# Recognizing a mixed acidic and nonpolar surface: a nanobody against a GNAT acetyltransferase

A surface that mixes carboxylates with hydrocarbon asks two things of a binder. The nonpolar groups must be covered, yet any acid cut off from water needs a new polar partner. The site considered here, on a bacterial GNAT family N-acetyltransferase, poses this problem to a 114-residue nanobody. Every structure and binding outcome described is computed, and none is measured.

Target sequence: MKQYRIDELRPKDHEEIKAYFEERFGSSQMEGVYWIPLDPDLLDEVQAAHAECQPFYFAVVLQPTTISFEFLIRTRNRVRCDCIRYANDAQRDSIIHFADSIFETLKILT

Starting nanobody: QVQLVESGGGLVQAEGSLRLSCLVSGDISIIYLMGWYRQAPGKQREFVARIGSSGSTKYADSVRGRFTISKDNSKKTLYLQMGSLQPEDTAVYYCRLYHVFGYWGQGTQVTVSS

The two are predicted to dock like this:
Amino acid sequence: MKQYRIDELRPKDHEEIKAYFEERFGSSQMEGVYWIPLDPDLLDEVQAAHAECQPFYFAVVLQPTTISFEFLIRTRNRVRCDCIRYANDAQRDSIIHFADSIFETLKILT
Amino acid sequence: QVQLVESGGGLVQAEGSLRLSCLVSGDISIIYLMGWYRQAPGKQREFVARIGSSGSTKYADSVRGRFTISKDNSKKTLYLQMGSLQPEDTAVYYCRLYHVFGYWGQGTQVTVSS
């Protein structure tokens, strides 16, 4: 599984999601792309051993009618590294928790 | 917002058992990943157990075989069944909901007398 994606956002939903991310994570450098820190307690053994690569992140891609929570776990400190990999089950669960809590707080139909 | 409330702690003799509960309330309908941590006086908070959406579990070596984590999604409740308790298990036990920001309960005291 490579992403958690919701289609058919209403314009109001998009505005509220954008405001949510801007308030908590600041303005994105690329429109609609936000880098969200991964819970450090959930790093796998390779990621935990790679101190110079930490912290780790996942991306949220917000478009006019869609939002995607990307499961590729990455670092800003390396372009290539074996610590850059898709979320394991626990990491994926935490990302879905984050997504669902936003949708419930903002009353977004999914 | 999400709130976590632990219960079920207390005083118990060595080799005894306790069952802890953690009730989840607030803006979350489905529980995917939750766990238990504990903190003894003068020590850092340490991982005890966690359970994911698939039902897969992870335990600290110190409790494996003695403690069982479980959850009931319909009741939005996380459980920790603690067996064969020893004095070194004495701590404040905290539940955690894993989320980008993470949520913690207030804790429940477990005291195991010799």

Numbering runs sequentially along each chain, without an antibody numbering scheme. Each round mutates the parent sequence, meaning the best design up to that point.

In the starting model, the binder's CDR1 loop lies along a target helix bearing Asp93, His97 and Asp100. CDR3 reaches the target's nonpolar Ile36, Phe58 and Phe98, while binder Arg96 forms salt bridges with target Asp39 and Asp41.

## CDR1 along the helix

Round 1 tests I31A, which is predicted to perform worse against the target than the parent sequence. Binder Ile31 only grazes target His97, and alanine makes no stable contact. Binder Ile28 and Ser29 also lose their hydrogen bonds to target Glu104, and binder Asp27 approaches that like charge. The isoleucine may chiefly support the loop's shape.

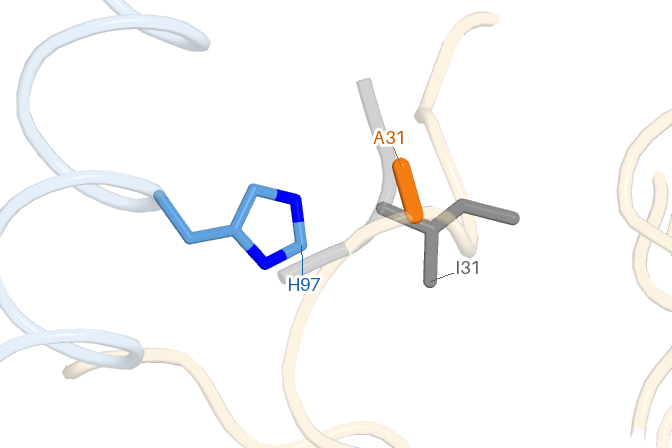
I31A beside target His97, with the old side chain gray, the new one orange and the target's residues blue. In every panel, a dashed line is a polar contact in that particular model; a bond that most other predictions lack is treated as absent in the text.

In round 2, the modelled grip of the I30L variant loosens. The backbone of binder Ile30 hydrogen-bonds to target His97, whereas leucine holds no lasting contact. Backbone bonds from binder Ile28 to target Glu104 and from binder Tyr32 to His97 also disappear. The two side chains are isomers, so the position of the branch probably matters to the loop.

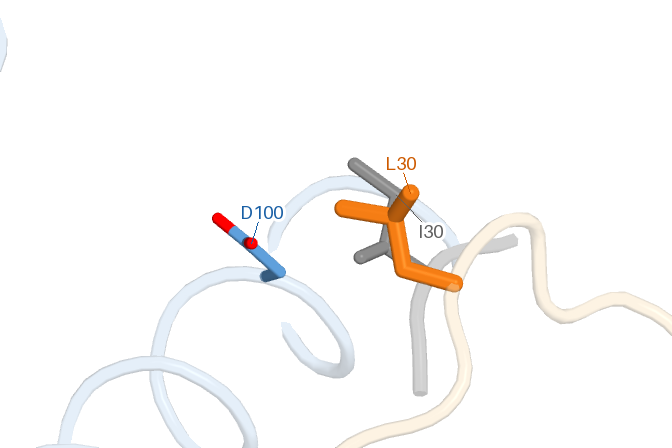
I30L with target Asp100.

## The two loops flanking target His97

Round 3 brings L97K+F101G, which may render the binder less potent, according to the prediction. In CDR3, Lys97 keeps the leucine's packing against target His97 and adds a hydrogen bond, but Gly101 gives up the phenylalanine's contact with target Arg24 and Phe25. CDR1 also loses its hydrogen bonds to target Glu104. Lost aromatic packing is a plausible cost, though the mutations are not tested separately.

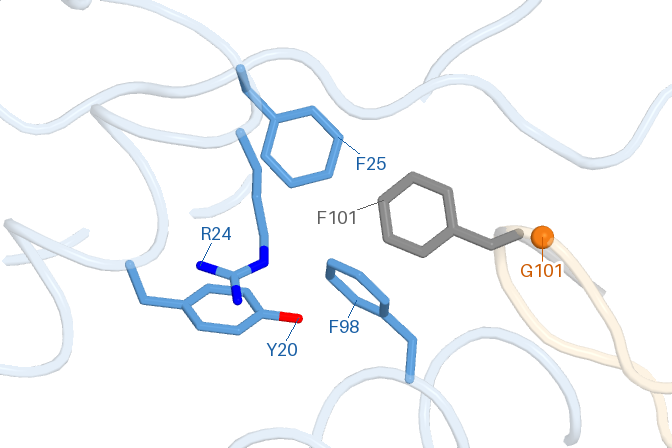
F101G with target Tyr20, Arg24, Phe25 and Phe98.

For Y32N in round 4, the computed verdict is a probable large impairment. Binder Tyr32 lies across target Asp93, Ile96 and His97, bonding to His97 through its backbone and also to target Asp100. Asparagine retains only the packing on His97, and seems too short to span this stretch of helix.

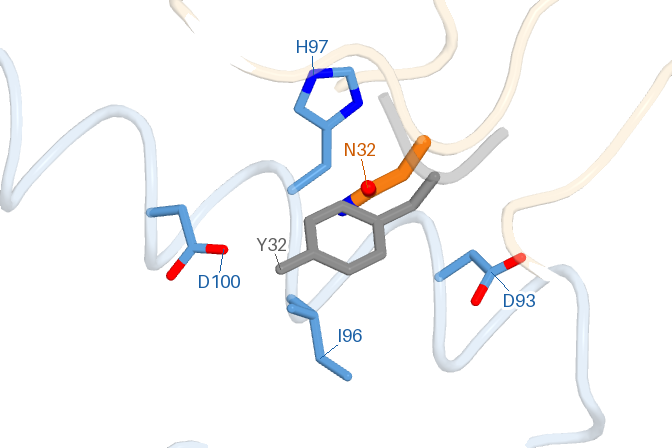
Y32N with target Asp93, Ile96, His97 and Asp100.

Round 5 combines I31T+F101W, which is expected to weaken the complex greatly. The parent's Ile31 brushes target His97 and its Phe101 rests on target Arg24 and Phe25, but the variant yields no reliable bound structure. A more polar CDR1 residue, a bulkier CDR3 ring or both could be responsible.

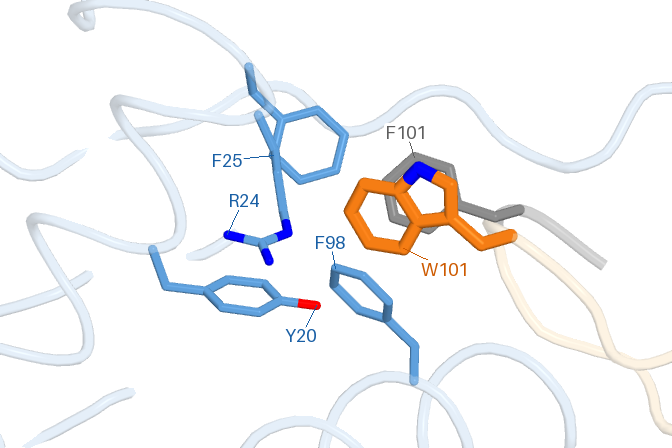
F101W with target Tyr20, Arg24, Phe25 and Phe98.

If the binder takes on S29W in round 6, its predicted engagement is impaired. Binder Ser29 hydrogen-bonds to target Glu104 through backbone and side chain, while tryptophan hardly reaches it. Binder Tyr32 also loses its packing on target Asp93 and its backbone bond to His97, suggesting that the large ring displaces the loop.

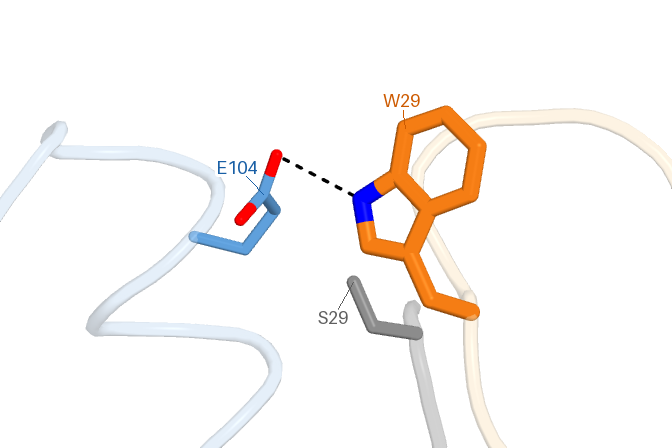
S29W with target Glu104.

## The nonpolar patch beneath CDR3

In round 7, the V100L form is computed to perform worse than the parent sequence. Binder Val100 nestles against target Ile36, Phe58 and Phe98. Leucine exchanges Phe58 for target Phe25, and CDR1 loses backbone bonds to target His97 and Glu104. Both residues suit a nonpolar patch, but the longer one may seat the whole binder differently.

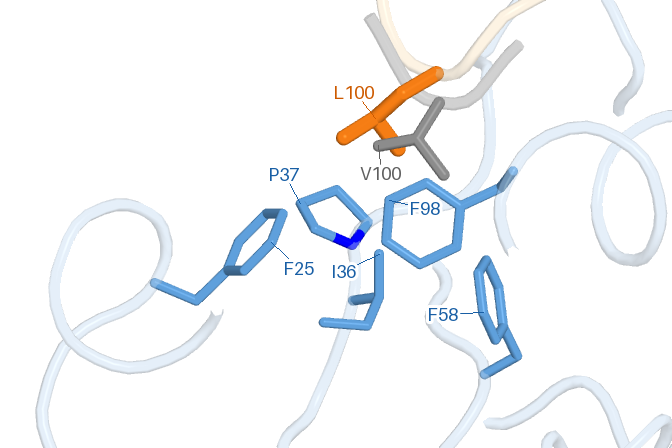
V100L with target Phe25, Ile36, Pro37, Phe58 and Phe98.

## CDR1 and the helix carboxylates

Round 8 tests Y32F, and the predicted grip loosens sharply. No dependable pose replaces the one in which binder Tyr32 covers target Ile96 and His97 and bonds to Asp100. Only a hydroxyl is removed, which suggests that a ring lying beside this carboxylate needs a hydrogen-bond donor at its tip.

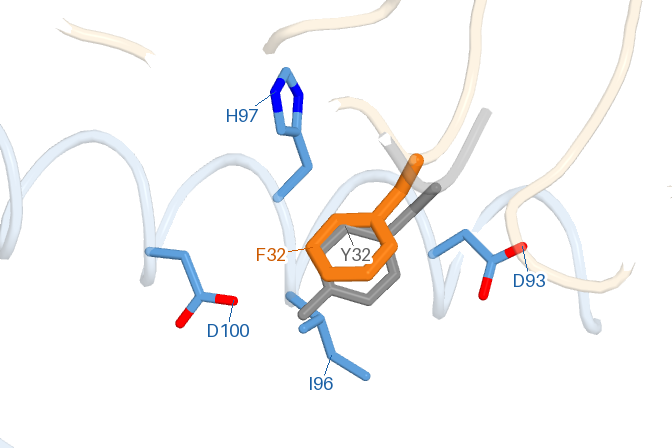
Y32F with target Asp93, Ile96, His97 and Asp100.

In round 9, I28R may make the binder more potent, by the model's estimate, and it is carried forward. Binder Ile28 leans on target His97 and makes a backbone bond to Glu104, yet arginine has no persistent target contact. Binder Ser29 loses its bonds to Glu104, and binder Asp27 moves near that acid. These contacts do not explain the gain, although added positive charge might suit an acidic surface.

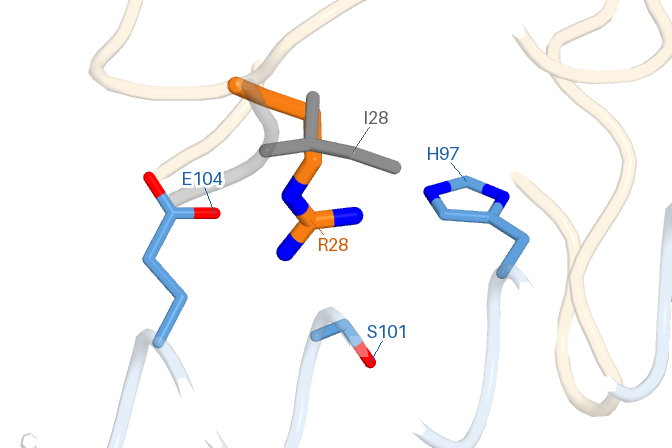
I28R with target His97, Ser101 and Glu104.

For Y32R in round 10, the prediction is a probable impairment. In the new parent, binder Tyr32 sits against target Ile96, His97 and Asp100 and hydrogen-bonds to the last. Arginine lies on target Asp93, Ile96 and His97 and forms a salt bridge with Asp100, but binder Tyr37, in the framework, loses its bond to target Asp41. Charge pairing apparently cannot fully replace a rigid ring with a polar tip.

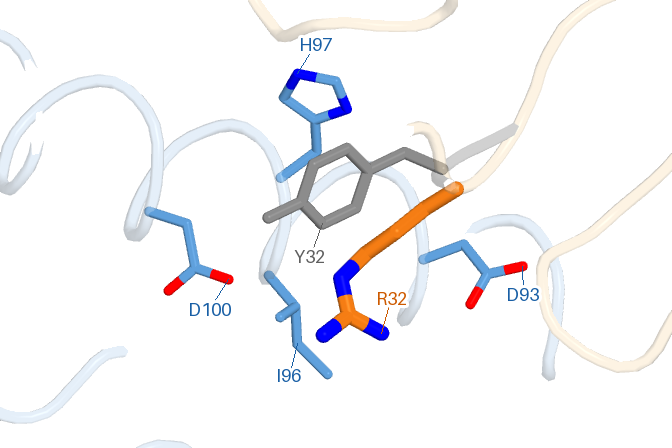
Y32R with target Asp93, Ile96, His97 and Asp100.

## CDR3 against the helix

Round 11 tests L97S, which is expected to strengthen the complex and joins the parent sequence. Binder Leu97 presses on target His97, while serine makes only glancing contact. The backbone hydrogen bond of binder Tyr98 moves from His97 to target Ser94, and binder Arg96 gains packing against target Asp41. A smaller side chain may let CDR3 settle more favorably.

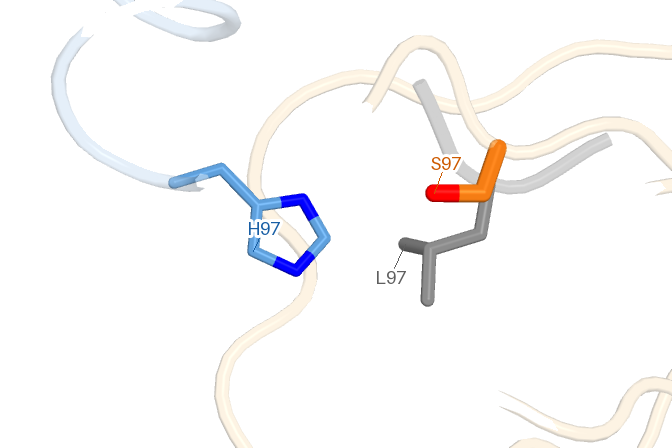
L97S with target His97.

With S97T+H99S in round 12, predicted engagement is enhanced, and both mutations are kept. Binder Thr97, like serine, just skims target His97. Binder Ser99 retains the histidine's packing on His97 but not on target Phe98. Elsewhere, binder Ser29 gains a hydrogen bond to His97, and binder Leu33 and Tyr37 pack against target Asp93 and Asp41 respectively, while binder Arg96 loses its packing on Asp41. The interface seems to resettle, but neither mutation can be credited alone.

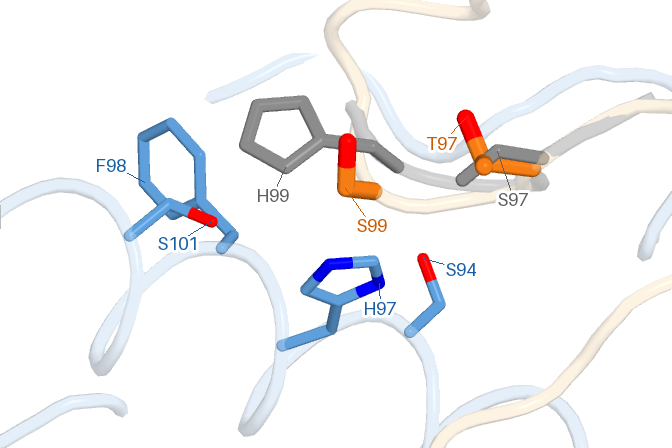
S97T+H99S with target Ser94, His97, Phe98 and Ser101.

In round 13, the Y98R+F101S form is predicted to perform far worse than the parent sequence. Binder Tyr98 covers target Leu42 and makes the backbone bond to Ser94, and binder Phe101 now rests on target Phe98. The variant has no trustworthy pose. Replacing both rings with polar groups probably leaves these nonpolar surfaces poorly matched.

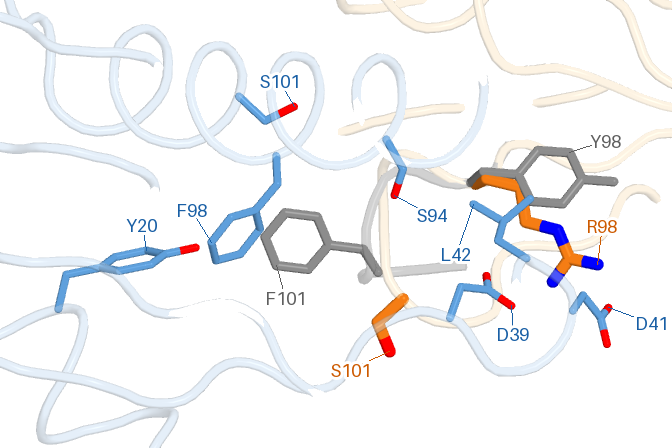
Y98R+F101S laid onto the earlier design's pose, with target Tyr20, Asp39, Asp41, Leu42, Ser94, Phe98 and Ser101.

In round 14, the computed grip of the S99A variant neither tightens nor loosens, and the parent keeps its serine. Either binder residue packs against target His97. The hydroxyl therefore appears dispensable, with small size perhaps the more relevant property.

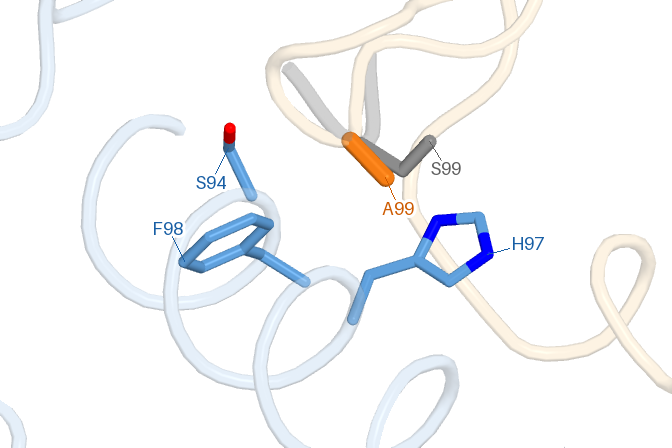
S99A with target Ser94, His97 and Phe98.

## CDR1 and the adjoining surface

Round 15 tests S29D, which may leave the binder less potent, as modelled. Binder Ser29 hydrogen-bonds to target His97, but aspartate finds no stable partner. Binder Asp27 bonds to His97 instead and binder Arg28 meets target Asp100, while binder Tyr37 and Arg50 lose their packing on target Asp41 and Leu42. Beyond the lost serine bond, extra negative charge may sit poorly near an acidic helix.

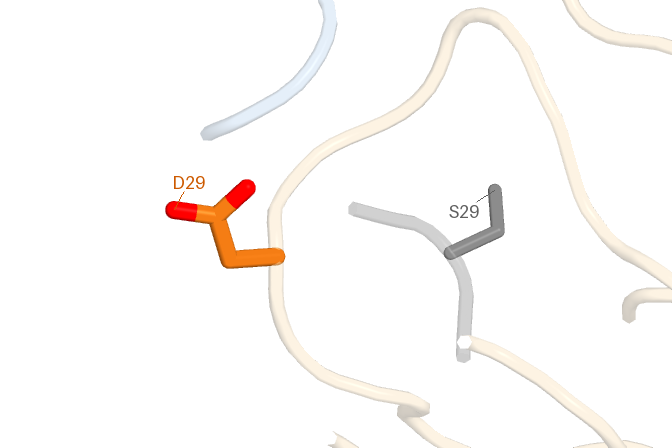
S29D, with the old binder laid onto the new pose and no target residue close enough to be drawn.

For L33V+Y98V in round 16, the computed result is a probable severe impairment. Binder Leu33 touches target Leu42, Ala90 and Asp93, and binder Tyr98 shares the cover of Leu42. No credible bound structure emerges with the valines. Shortening both side chains may expose that leucine, though their separate effects are unknown.

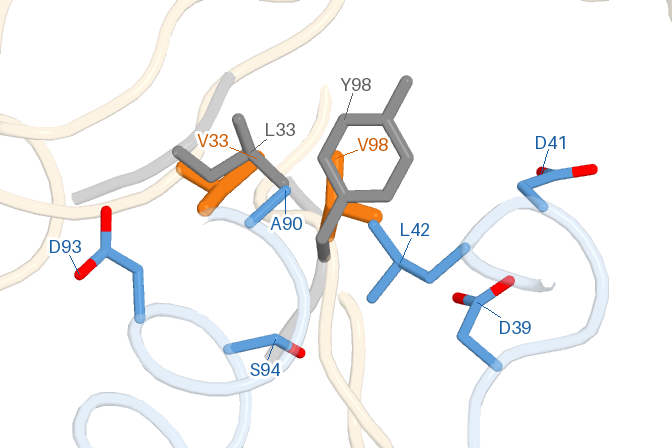
L33V+Y98V with target Asp39, Asp41, Leu42, Ala90, Asp93 and Ser94.

Round 17 pairs Y32Q+R96L, which is expected to weaken the complex substantially. The mutations remove the binder ring that bonds to target Asp100 and the binder charge that pairs with target Asp39 and Asp41, and the pose becomes uncertain. Leucine cannot form salt bridges, but the other replacements of Tyr32 also fare poorly, so the arginine's share is unresolved.

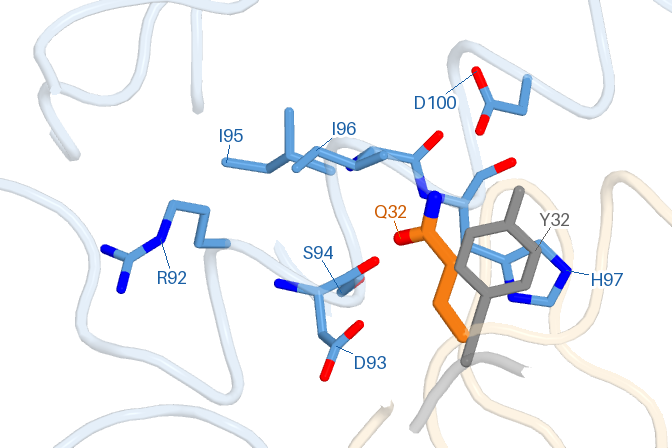
Y32Q laid onto the earlier design's pose, with target Arg92, Asp93, Ser94, Ile95, Ile96, His97 and Asp100.

If the binder takes on S29I in round 18, the model suggests its engagement will be impaired. The hydrogen bond from binder Ser29 to target His97 vanishes, and isoleucine offers no lasting contact in return. Together with the tryptophan and aspartate results, this points to a preference for a small, neutral, polar residue.

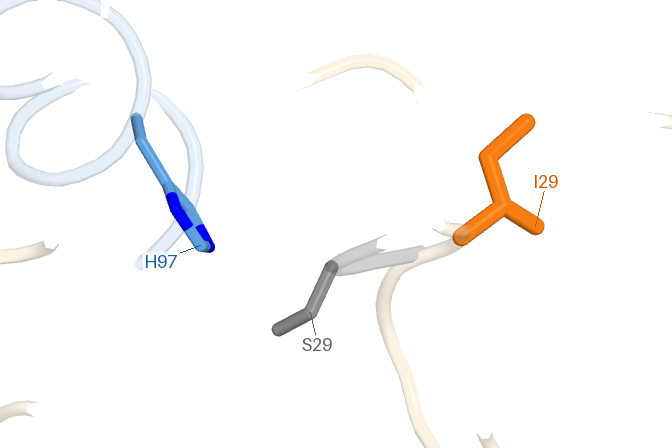
S29I with target His97.

## What the target wants

The best design is the round 12 sequence, carrying I28R+L97T+H99S relative to the start. It is predicted to bind far better than the starting nanobody, with a confidently modelled interface.

Final nanobody: QVQLVESGGGLVQAEGSLRLSCLVSGDRSIIYLMGWYRQAPGKQREFVARIGSSGSTKYADSVRGRFTISKDNSKKTLYLQMGSLQPEDTAVYYCRTYSVFGYWGQGTQVTVSS

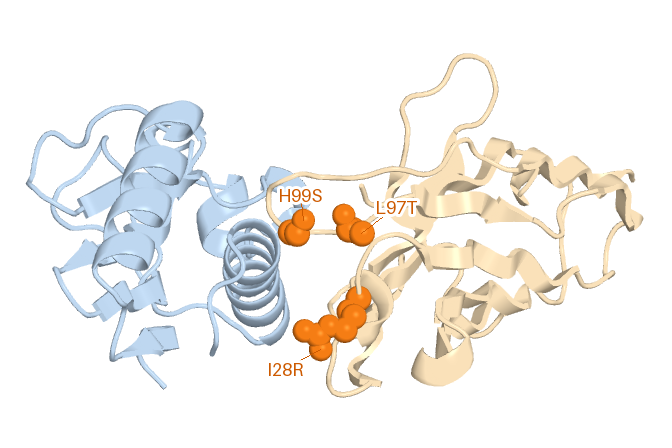
The whole final complex, with the target pale blue, the binder pale orange and the side chains that differ from the start as orange spheres.

The predictions favor a ring with a hydrogen-bonding tip at binder position 32, where tyrosine covers target Ile96 and His97 and bonds to Asp100. Around His97 they favor small binder residues: serine at 29, serine or threonine at 97, and serine or alanine at 99. Arginine is preferred to isoleucine at 28, for reasons the contacts leave open.

The modelled nonpolar core has binder Val100 on target Ile36, Phe58 and Phe98, binder Phe101 on Phe98, and binder Leu33 and Tyr98 on target Leu42. Binder Arg96 pairs with target Asp39 and Asp41. Except for Val100, these binder residues are changed only in pairs, so their individual importance is inferred. Binder Tyr37 and Ser53, never mutated, hydrogen-bond to target Asp41 and Asp93 respectively, and binder Arg50 also rests on Leu42.

The predictions argue against replacing binder Tyr32, placing bulk or negative charge at 29, lengthening Val100, or stripping the nonpolar cover from the core. They also favor keeping binder Ile30 and Ile31, which appear to shape CDR1 while touching the target very little.